User: The target is a DUF2922 domain-containing protein from Facklamia lactis, possibly a single domain of it: MNPQTVLELQFRDGAGKARKITVKNPSEGLTAPATYEATQAIIGSDLFFSEEGTDLYAEALGARYVTRSKQEIFNAETYQPA

The starting binder is an antibody Fv, numbered sequentially along each chain: VH: QVQLVQSGAEVKKPGSSVKVSCKASGGIVKVQGISWVRQAPGQGLEWMGWIFPLLEMANYAQKFQGRVIITADESSNTAYMELNSLKSEDTAVYYCAKKQEIYDDDGGGLTFYVISIWGQGTMVTVSS VL: DIVLTQTPLSLPVSLGDQASISCRSSQSLLDSDGNRRFHWYLQKPGQSPKLLIYKASNRLSGVPDRFSGSGSGTDFTLKISRVEAEDLGVYFCSQIQRGGRYTFGAGTKLELK

In silico complex, binder last:
Amino acid sequence: MNPQTVLELQFRDGAGKARKITVKNPSEGLTAPATYEATQAIIGSDLFFSEEGTDLYAEALGARYVTRSKQEIFNAETYQPA
Amino acid sequence: QVQLVQSGAEVKKPGSSVKVSCKASGGIVKVQGISWVRQAPGQGLEWMGWIFPLLEMANYAQKFQGRVIITADESSNTAYMELNSLKSEDTAVYYCAKKQEIYDDDGGGLTFYVISIWGQGTMVTVSS
Amino acid sequence: DIVLTQTPLSLPVSLGDQASISCRSSQSLLDSDGNRRFHWYLQKPGQSPKLLIYKASNRLSGVPDRFSGSGSGTDFTLKISRVEAEDLGVYFCSQIQRGGRYTFGAGTKLELK
Repeated sequence: MNPQTVLELQFRDGAGKARKITVKNPSEGLTAPATYEATQAIIGSDLFFSEEGTDLYAEALGARYVTRSKQEIFNAETYQPA
Repeated sequence: QVQLVQSGAEVKKPGSSVKVSCKASGGIVKVQGISWVRQAPGQGLEWMGWIFPLLEMANYAQKFQGRVIITADESSNTAYMELNSLKSEDTAVYYCAKKQEIYDDDGGGLTFYVISIWGQGTMVTVSS
Repeated sequence: DIVLTQTPLSLPVSLGDQASISCRSSQSLLDSDGNRRFHWYLQKPGQSPKLLIYKASNRLSGVPDRFSGSGSGTDFTLKISRVEAEDLGVYFCSQIQRGGRYTFGAGTKLELK
């Protein structure tokens, strides 16, 4: 299994809508306290606003690792139908 | 509580570069925003930029754009500020700093973030 | 960029005096959350700056009640009701604008006459 793992940080924006930030090549084994700290730093960063001036990341909802995997069922170079 | 410890004083010639380190303890630099602020002798504070390593983001004050590089090393839990093409005007104490959550008793228990944890400062002297 | 103008730049006092320091912003710092972007710092000789007042008027835990901050929008004031020796140093106002960019006032040196 080839782990193409990203870290998703999940938020509610200032209007109550769900938002997320996807972190590529994340550190392994980030804990709940560490990811919570990261979400709070983003919320407090003063960096992310909508065109209307509302916060894009106002409340932390969670953090999760998301891994994409592929399972090969057959390969035409190696599969030989009877 | 996070503590920030900086590298020692440096003397540099004009045109050279300096790289100041800022090691965090009691916290993980990867998940923090680290700012750099300098203070020339007898002068006020000047914000240079910051890094948020988890997001692979850095942002620089316009004055320093193109001359400053702020990085972080996860394995050593250390942030760095490199200032290139040094001039005598760059003689200053360089601070790393971070925002810290502050519990607001008077605001109904809400929290907010402001720079409140500072390193001890690193004197960089640029002279011929 | 937003410019913060402090007055005075030097404020000589006797111990026990009242001190008043002004900071004027080139643009209003008032937003939907009030004056959340404006803070005061104290830097004592040989030390790093320390946060003193946050959100214009709130004392950080451990800051004596002789310190008070006031003001809104463009005009902010820090007052010390009875100056003590430990209050001497340089006071900086600060603001944070969008993009996480800080600016600071030039500082007010509180010093003995």

What is the site like?

Reply: It spans the target's helical stretch from A34 to S45, strand residues including L7 and V23, and loop residues including D46, F49 and D55. All structures and binding outcomes here are computed estimates, and none has been measured. The starting antibody, which the predictions cannot place reliably on the target, serves as the reference until a variant improves on it.

User: How do heavy-chain F52L and Y113W alter the way the binder recognises the target?

Reply: Predicted recognition is about the same, so the reference stays. In CDR-H2, L52 rests against target I42, while W113 in CDR-H3 lies over target Q40 and G44. Without a reliable starting pose, there are no earlier contacts to compare.

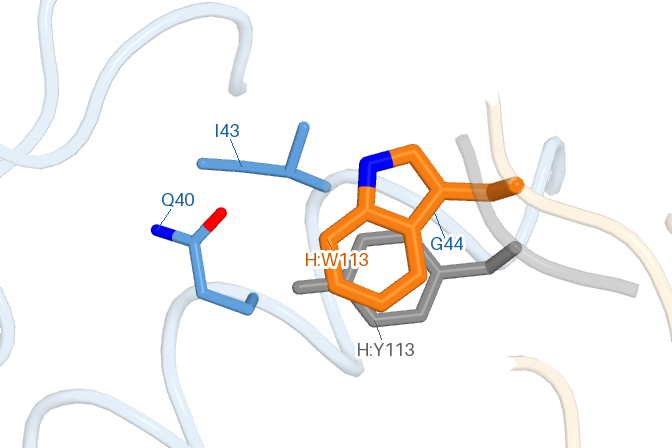
Heavy-chain Y113W by target Q40, I43 and G44, with the old side chain gray, the new one orange and target residues blue. These views use one predicted model apiece and draw its polar contacts as dashes; the text goes by what most predictions agree on, which may be fewer bonds.

User: How would you describe the impact of heavy-chain I28L and E101R on binding?

Reply: Strongly positive, the predictions say, and this becomes the reference. L28 in CDR-H1 grazes target L30 and A34, and R101 in CDR-H3 grazes target Y36 and Q40. Such light contacts explain little. Reversing a negative charge may suit this acidic site, but neither mutation is tested alone.

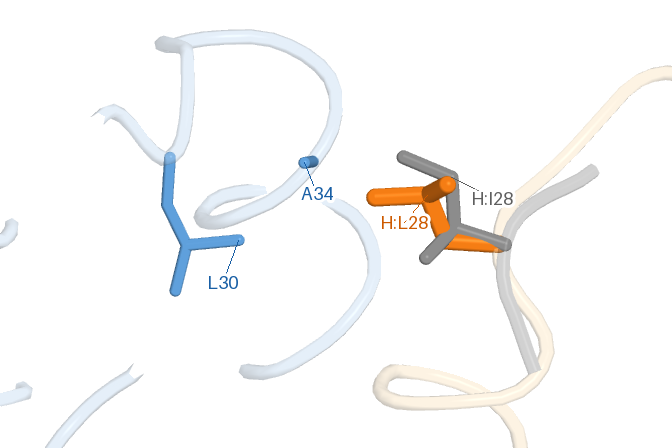
Heavy-chain I28L near target L30 and A34.

User: Are heavy-chain K99R and light-chain G100M likely to be harmful to binding?

Reply: Yes, they are predicted to be very harmful, and both are dropped. In CDR-H3, K99 hydrogen-bonds to the target G44 backbone and forms a salt bridge with D46. Arginine bonds to the A41 and G44 backbones but loses the bridge. In CDR-L3, M100 meets target S45 and L47 but gives up glycine's backbone bond to D46. A weaker hold on D46 may be the cost.

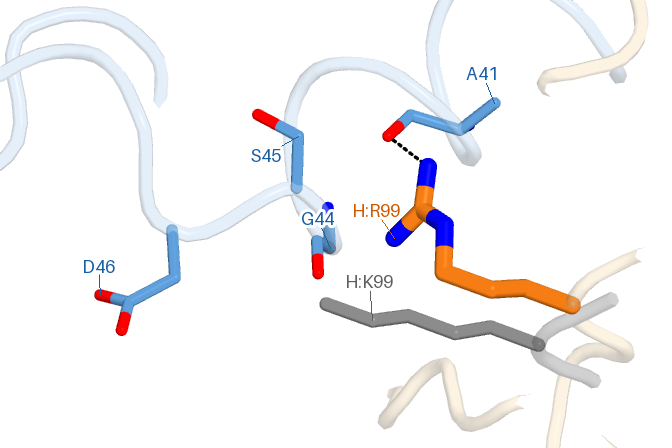
Heavy-chain K99R with target A41, G44, S45 and D46.

User: How do light-chain N35L and I96S alter recognition?

Reply: Predicted recognition improves, and both carry forward. Position 35 in CDR-L1 stays off the target. In CDR-L3, the smaller serine eases away from target D46, which isoleucine pressed against. Light-chain G100 loses its bond to D46, but light-chain R37 settles against that aspartate and R98 gains a salt bridge with target D55. Removing bulk may make room for these arginines.

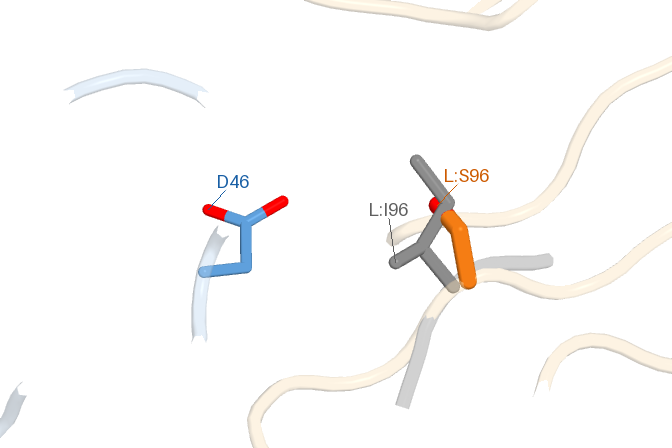
Light-chain I96S beside target D46.

User: What is the impact of heavy-chain K99S with light-chain R37K?

Reply: Strongly negative, most likely, so the reference stands. Serine appears too short to keep K99's bonds to target G44 and D46. In CDR-L1, K37 retains arginine's salt bridge with D46 but not its close fit. Heavy-chain R101 and Y113 also lose hydrogen bonds to the target helix.

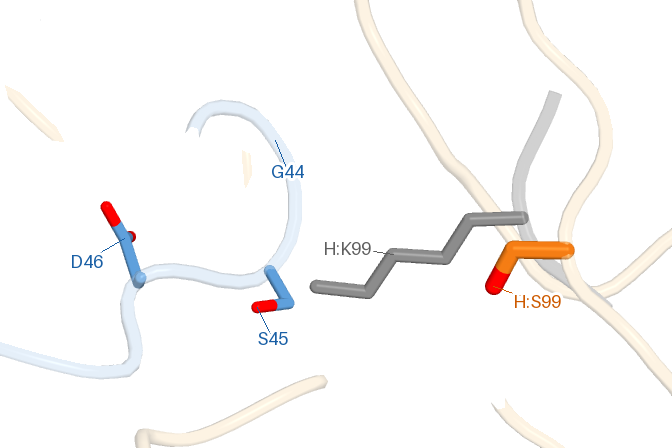
Heavy-chain K99S with target G44, S45 and D46.

User: Are heavy-chain Y113G and light-chain R37D likely to be harmful?

Reply: Yes, severely so in the predictions, which no longer settle on a pose. Both are discarded. Glycine removes the ring that covers target Q40 and G44 and the hydroxyl that can bond to Q40. Aspartate at 37 would presumably repel target D46, which arginine attracts.

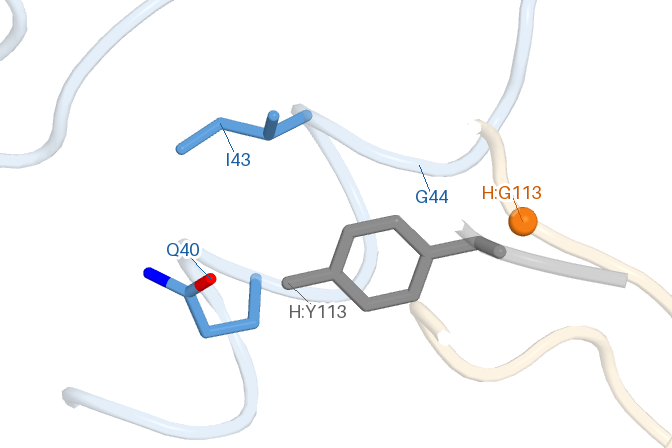
Heavy-chain Y113G with target Q40, I43 and G44.

User: How do heavy-chain L54F and L55G change recognition?

Reply: Predicted recognition worsens sharply, and the reference stays. These CDR-H2 leucines cover a hydrophobic patch, L54 against target L7 and V23, and L55 against I42. The variant cannot be placed reliably. A rigid ring may fit poorly at 54, while glycine leaves no side chain to bury at 55.

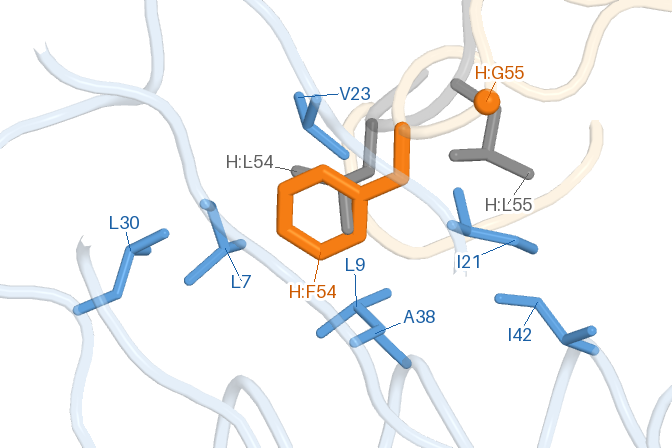
Heavy-chain L54F and L55G with target L7, V23, I42 and their neighbours.

User: How would you describe the impact of heavy-chain K30V and Y113F?

Reply: Positive, most likely, making this the new reference. In CDR-H1, lysine only brushes target S27, whereas valine also brushes L30, a plausible neighbour for a nonpolar side chain. F113 still covers target Q40 and G44 without tyrosine's hydrogen bond to Q40, suggesting that this bond is dispensable.

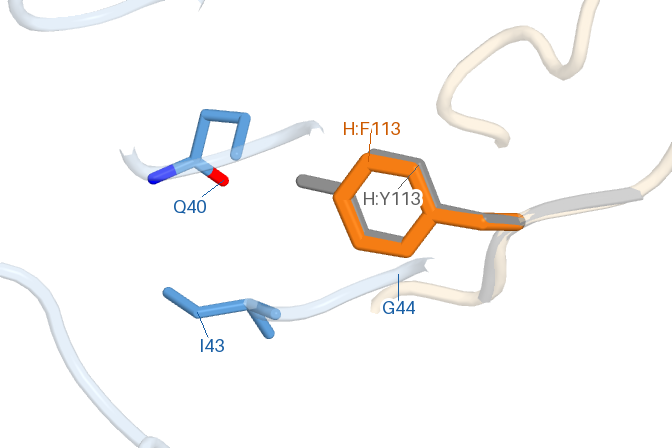
Heavy-chain Y113F with target Q40, I43 and G44.

User: Are heavy-chain V30N and light-chain R37K likely to hurt binding?

Reply: Yes, a large loss is predicted, and neither is kept. N30 trades valine's faint contacts for a hydrogen bond to target S27. K37, however, loses arginine's hold on target D46 altogether, and light-chain R98 stops resting against D46. Both variants containing R37K fare badly, hinting that positive charge alone is insufficient there.

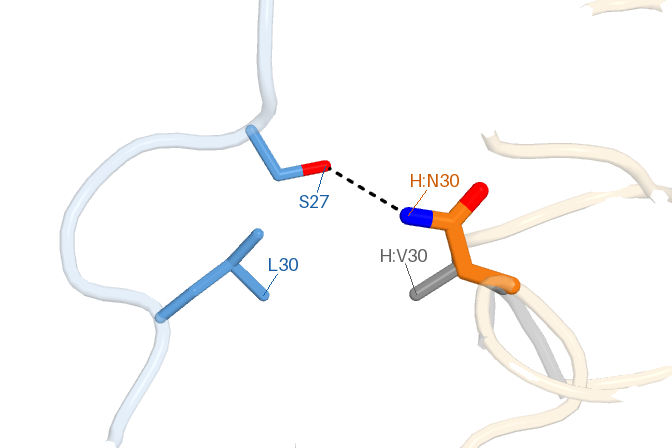
Heavy-chain V30N near target S27 and L30.

User: How do heavy-chain G33L and F113Y alter recognition?

Reply: Predicted recognition improves, and the reference takes both. In CDR-H1, glycine skims target A41, while leucine reaches lightly toward S45 and L47, perhaps filling a gap. Y113 restores the hydrogen bond to target Q40 and still covers Q40 and G44. With tyrosine back, the net gain over the last reference containing it belongs to K30V and G33L together.

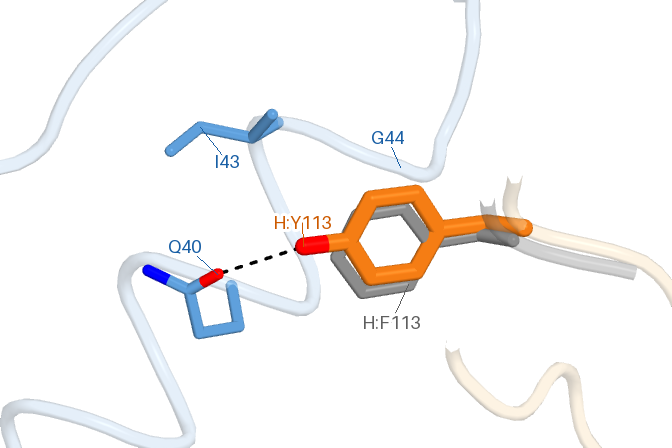
Heavy-chain F113Y with target Q40, I43 and G44.

User: What is the impact of heavy-chain R101S with light-chain S96R?

Reply: Strongly negative, most likely, so both are dropped. R101 hydrogen-bonds to target Y36 and Q40, whereas serine hardly reaches Q40. R96 goes beyond serine's faint touch on target D46, forming a salt bridge with it and bonding to the S45 backbone. Yet heavy-chain K99 loses its own bridge to D46, so the newcomer may simply displace an existing partner.

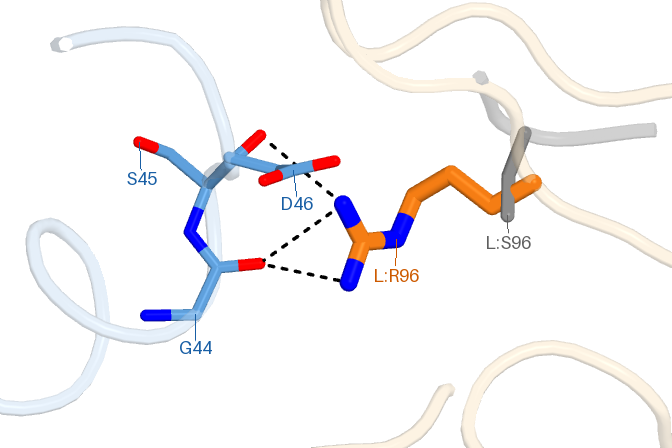
Light-chain S96R with target G44, S45 and D46.

User: Are heavy-chain L54W and light-chain R98N likely to be harmful?

Reply: Yes, very harmful by prediction, and the reference stands. Tryptophan extends leucine's contacts with target L7 and V23 to L9, L30 and A38. But in CDR-L3, asparagine loses everything R98 provides: close contact with target D46 and F49, a bond to the G53 backbone and the salt bridge with D55. Wider hydrophobic contact apparently does not compensate.

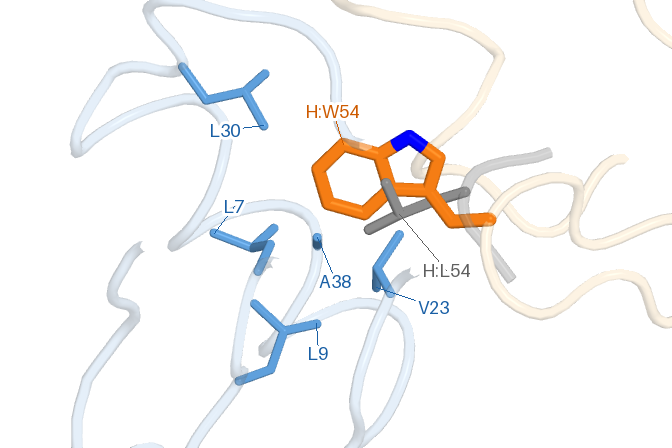
Heavy-chain L54W among target L7, L9, V23, L30 and A38.

User: How do heavy-chain L54E and light-chain R98I affect recognition?

Reply: Predicted recognition worsens greatly, and neither is kept. No dependable pose emerges, so the explanation rests on chemistry. Glutamate would bring a charge against nonpolar target L7 and V23, and isoleucine cannot replace arginine's polar bonds to target G53 and D55.

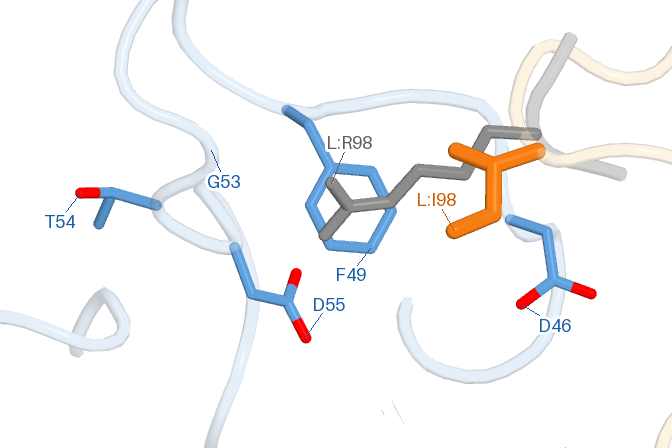
Light-chain R98I with target D46, F49, G53 and D55.

User: How would you describe the impact of heavy-chain Q32N and light-chain R98T?

Reply: Negative, most likely, leaving the reference unchanged. In CDR-H1, N32 keeps glutamine's hydrogen bond to target E37 and fits against it more closely. T98 retains contact with target F49 but loses D46, G53 and D55, which seems the likelier cause.

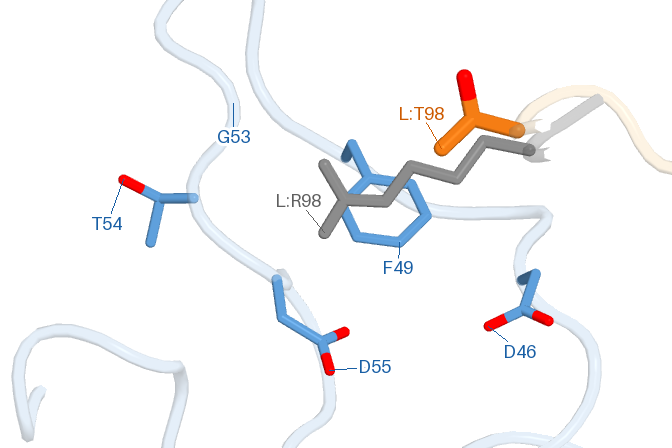
Light-chain R98T with target D46, F49, G53 and D55.

User: Are heavy-chain F52V and light-chain S96N likely to be harmful?

Reply: Yes, likely harmful, so both are set aside. F52 lies against target A41 and I42, which valine seems too small to reach. N96, like serine, only grazes target D46. Heavy-chain R101 also loses its bond to target Q40.

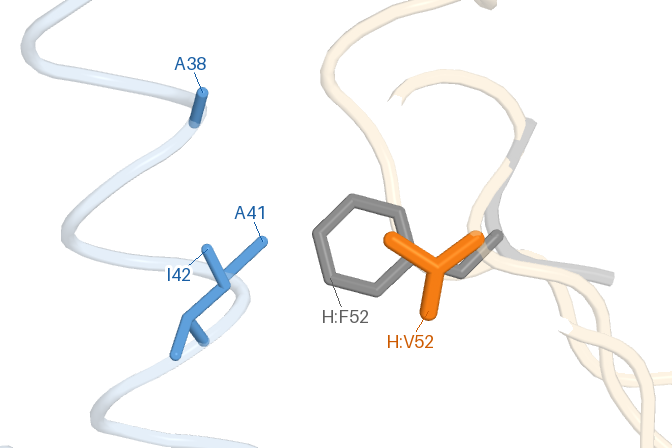
Heavy-chain F52V facing target A38, A41 and I42.

User: How do heavy-chain L54N and light-chain D33Y alter recognition?

Reply: Predicted recognition worsens markedly, and the reference stays. In CDR-L1, aspartate only skims target G53, while tyrosine lies against D55 and hydrogen-bonds to it. Polar N54, though, gives up leucine's fit against target L7 and V23, merely brushing V23 and A38, and light-chain R37 loosens against target D46. These losses may outweigh the new bonds.

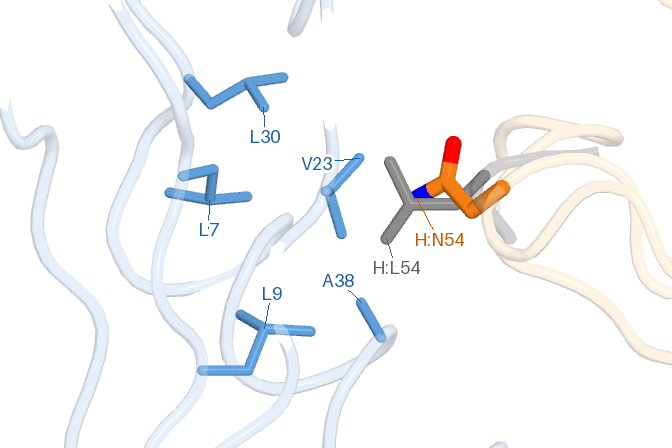
Heavy-chain L54N with target L7, V23, A38 and their neighbours.

User: What is the impact of heavy-chain V31K and L54I?

Reply: Strongly negative, most likely, and neither carries forward. In CDR-H1, valine sits against target E37 and A38. Lysine keeps only A38, forming no salt bridge with E37. Isoleucine at 54 keeps target V23 but loses L7, suggesting that shape matters as well as hydrophobicity.

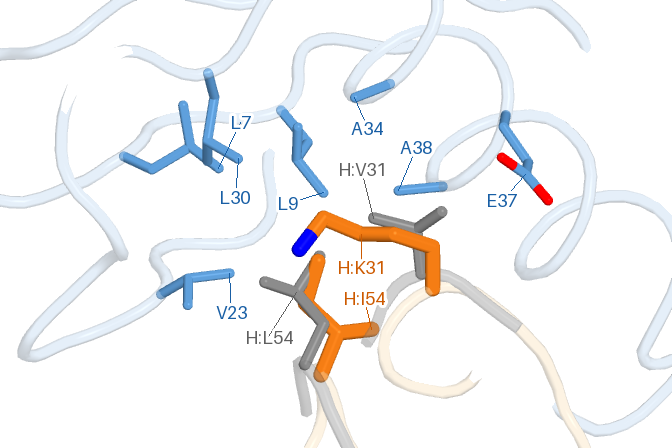
Heavy-chain V31K and L54I with target L7, V23, E37 and A38.

User: Are heavy-chain L55M and K99Y likely to be harmful?

Reply: Yes, the predicted harm is large, so the reference holds. Methionine keeps leucine's contact with target I42 and adds I21. Tyrosine, however, loses K99's bonds to target G44 and D46, and heavy-chain R101 and Y113 lose their hydrogen bonds to the helix. The missing lysine is the more plausible cause.

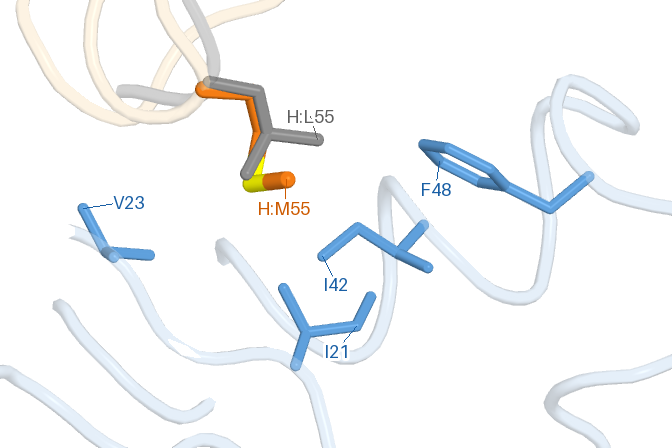
Heavy-chain L55M with target I21, V23, I42 and F48.

User: Which design is best overall?

Reply: The one carrying heavy-chain I28L, K30V, G33L and E101R with light-chain N35L and I96S. Its modelled interface is confident, and it is predicted to bind far better than the start: VH: QVQLVQSGAEVKKPGSSVKVSCKASGGLVVVQLISWVRQAPGQGLEWMGWIFPLLEMANYAQKFQGRVIITADESSNTAYMELNSLKSEDTAVYYCAKKQRIYDDDGGGLTFYVISIWGQGTMVTVSS VL: DIVLTQTPLSLPVSLGDQASISCRSSQSLLDSDGLRRFHWYLQKPGQSPKLLIYKASNRLSGVPDRFSGSGSGTDFTLKISRVEAEDLGVYFCSQSQRGGRYTFGAGTKLELK

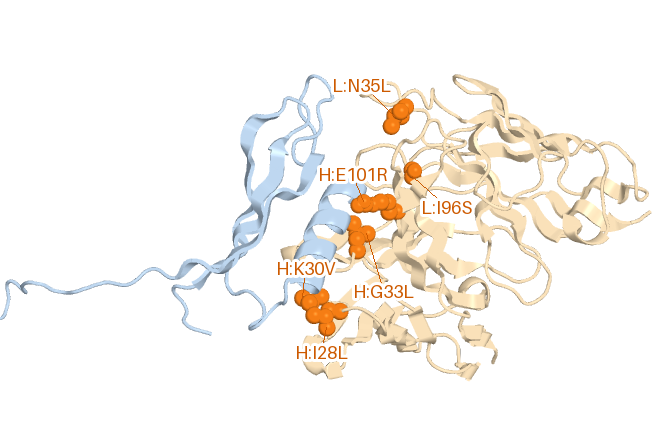
The final complex, with the target pale blue, the binder pale orange and side chains that differ from the start as orange spheres.

User: What does this target want from a binder?

Reply: The predictions favor particular positive side chains at its acidic loop: heavy-chain K99 and light-chain R37 for target D46, and light-chain R98 for D55. Light-chain G99 adds a backbone bond to D46, and a small serine is favored nearby at light-chain 96.

Along the target helix, they favor heavy-chain R101 bonding to Y36 and Q40, a tyrosine or phenylalanine ring at heavy-chain 113 over Q40 and G44, and heavy-chain V31 and Q32 at E37. The hydrophobic patch suits heavy-chain F52 and L55 against target I42 and L54 against L7 and V23, with W50 and M57 covering L47 and F48. Nonpolar residues are also favored at heavy-chain 30 and 33.

Since the mutations come in pairs, individual effects remain inferences. Still, the predictions argue against replacing heavy-chain L54 or the basic residues serving D46 and D55, even conservatively, against shrinking the rings at heavy-chain 52 and 113, and against adding contacts at the expense of these anchors.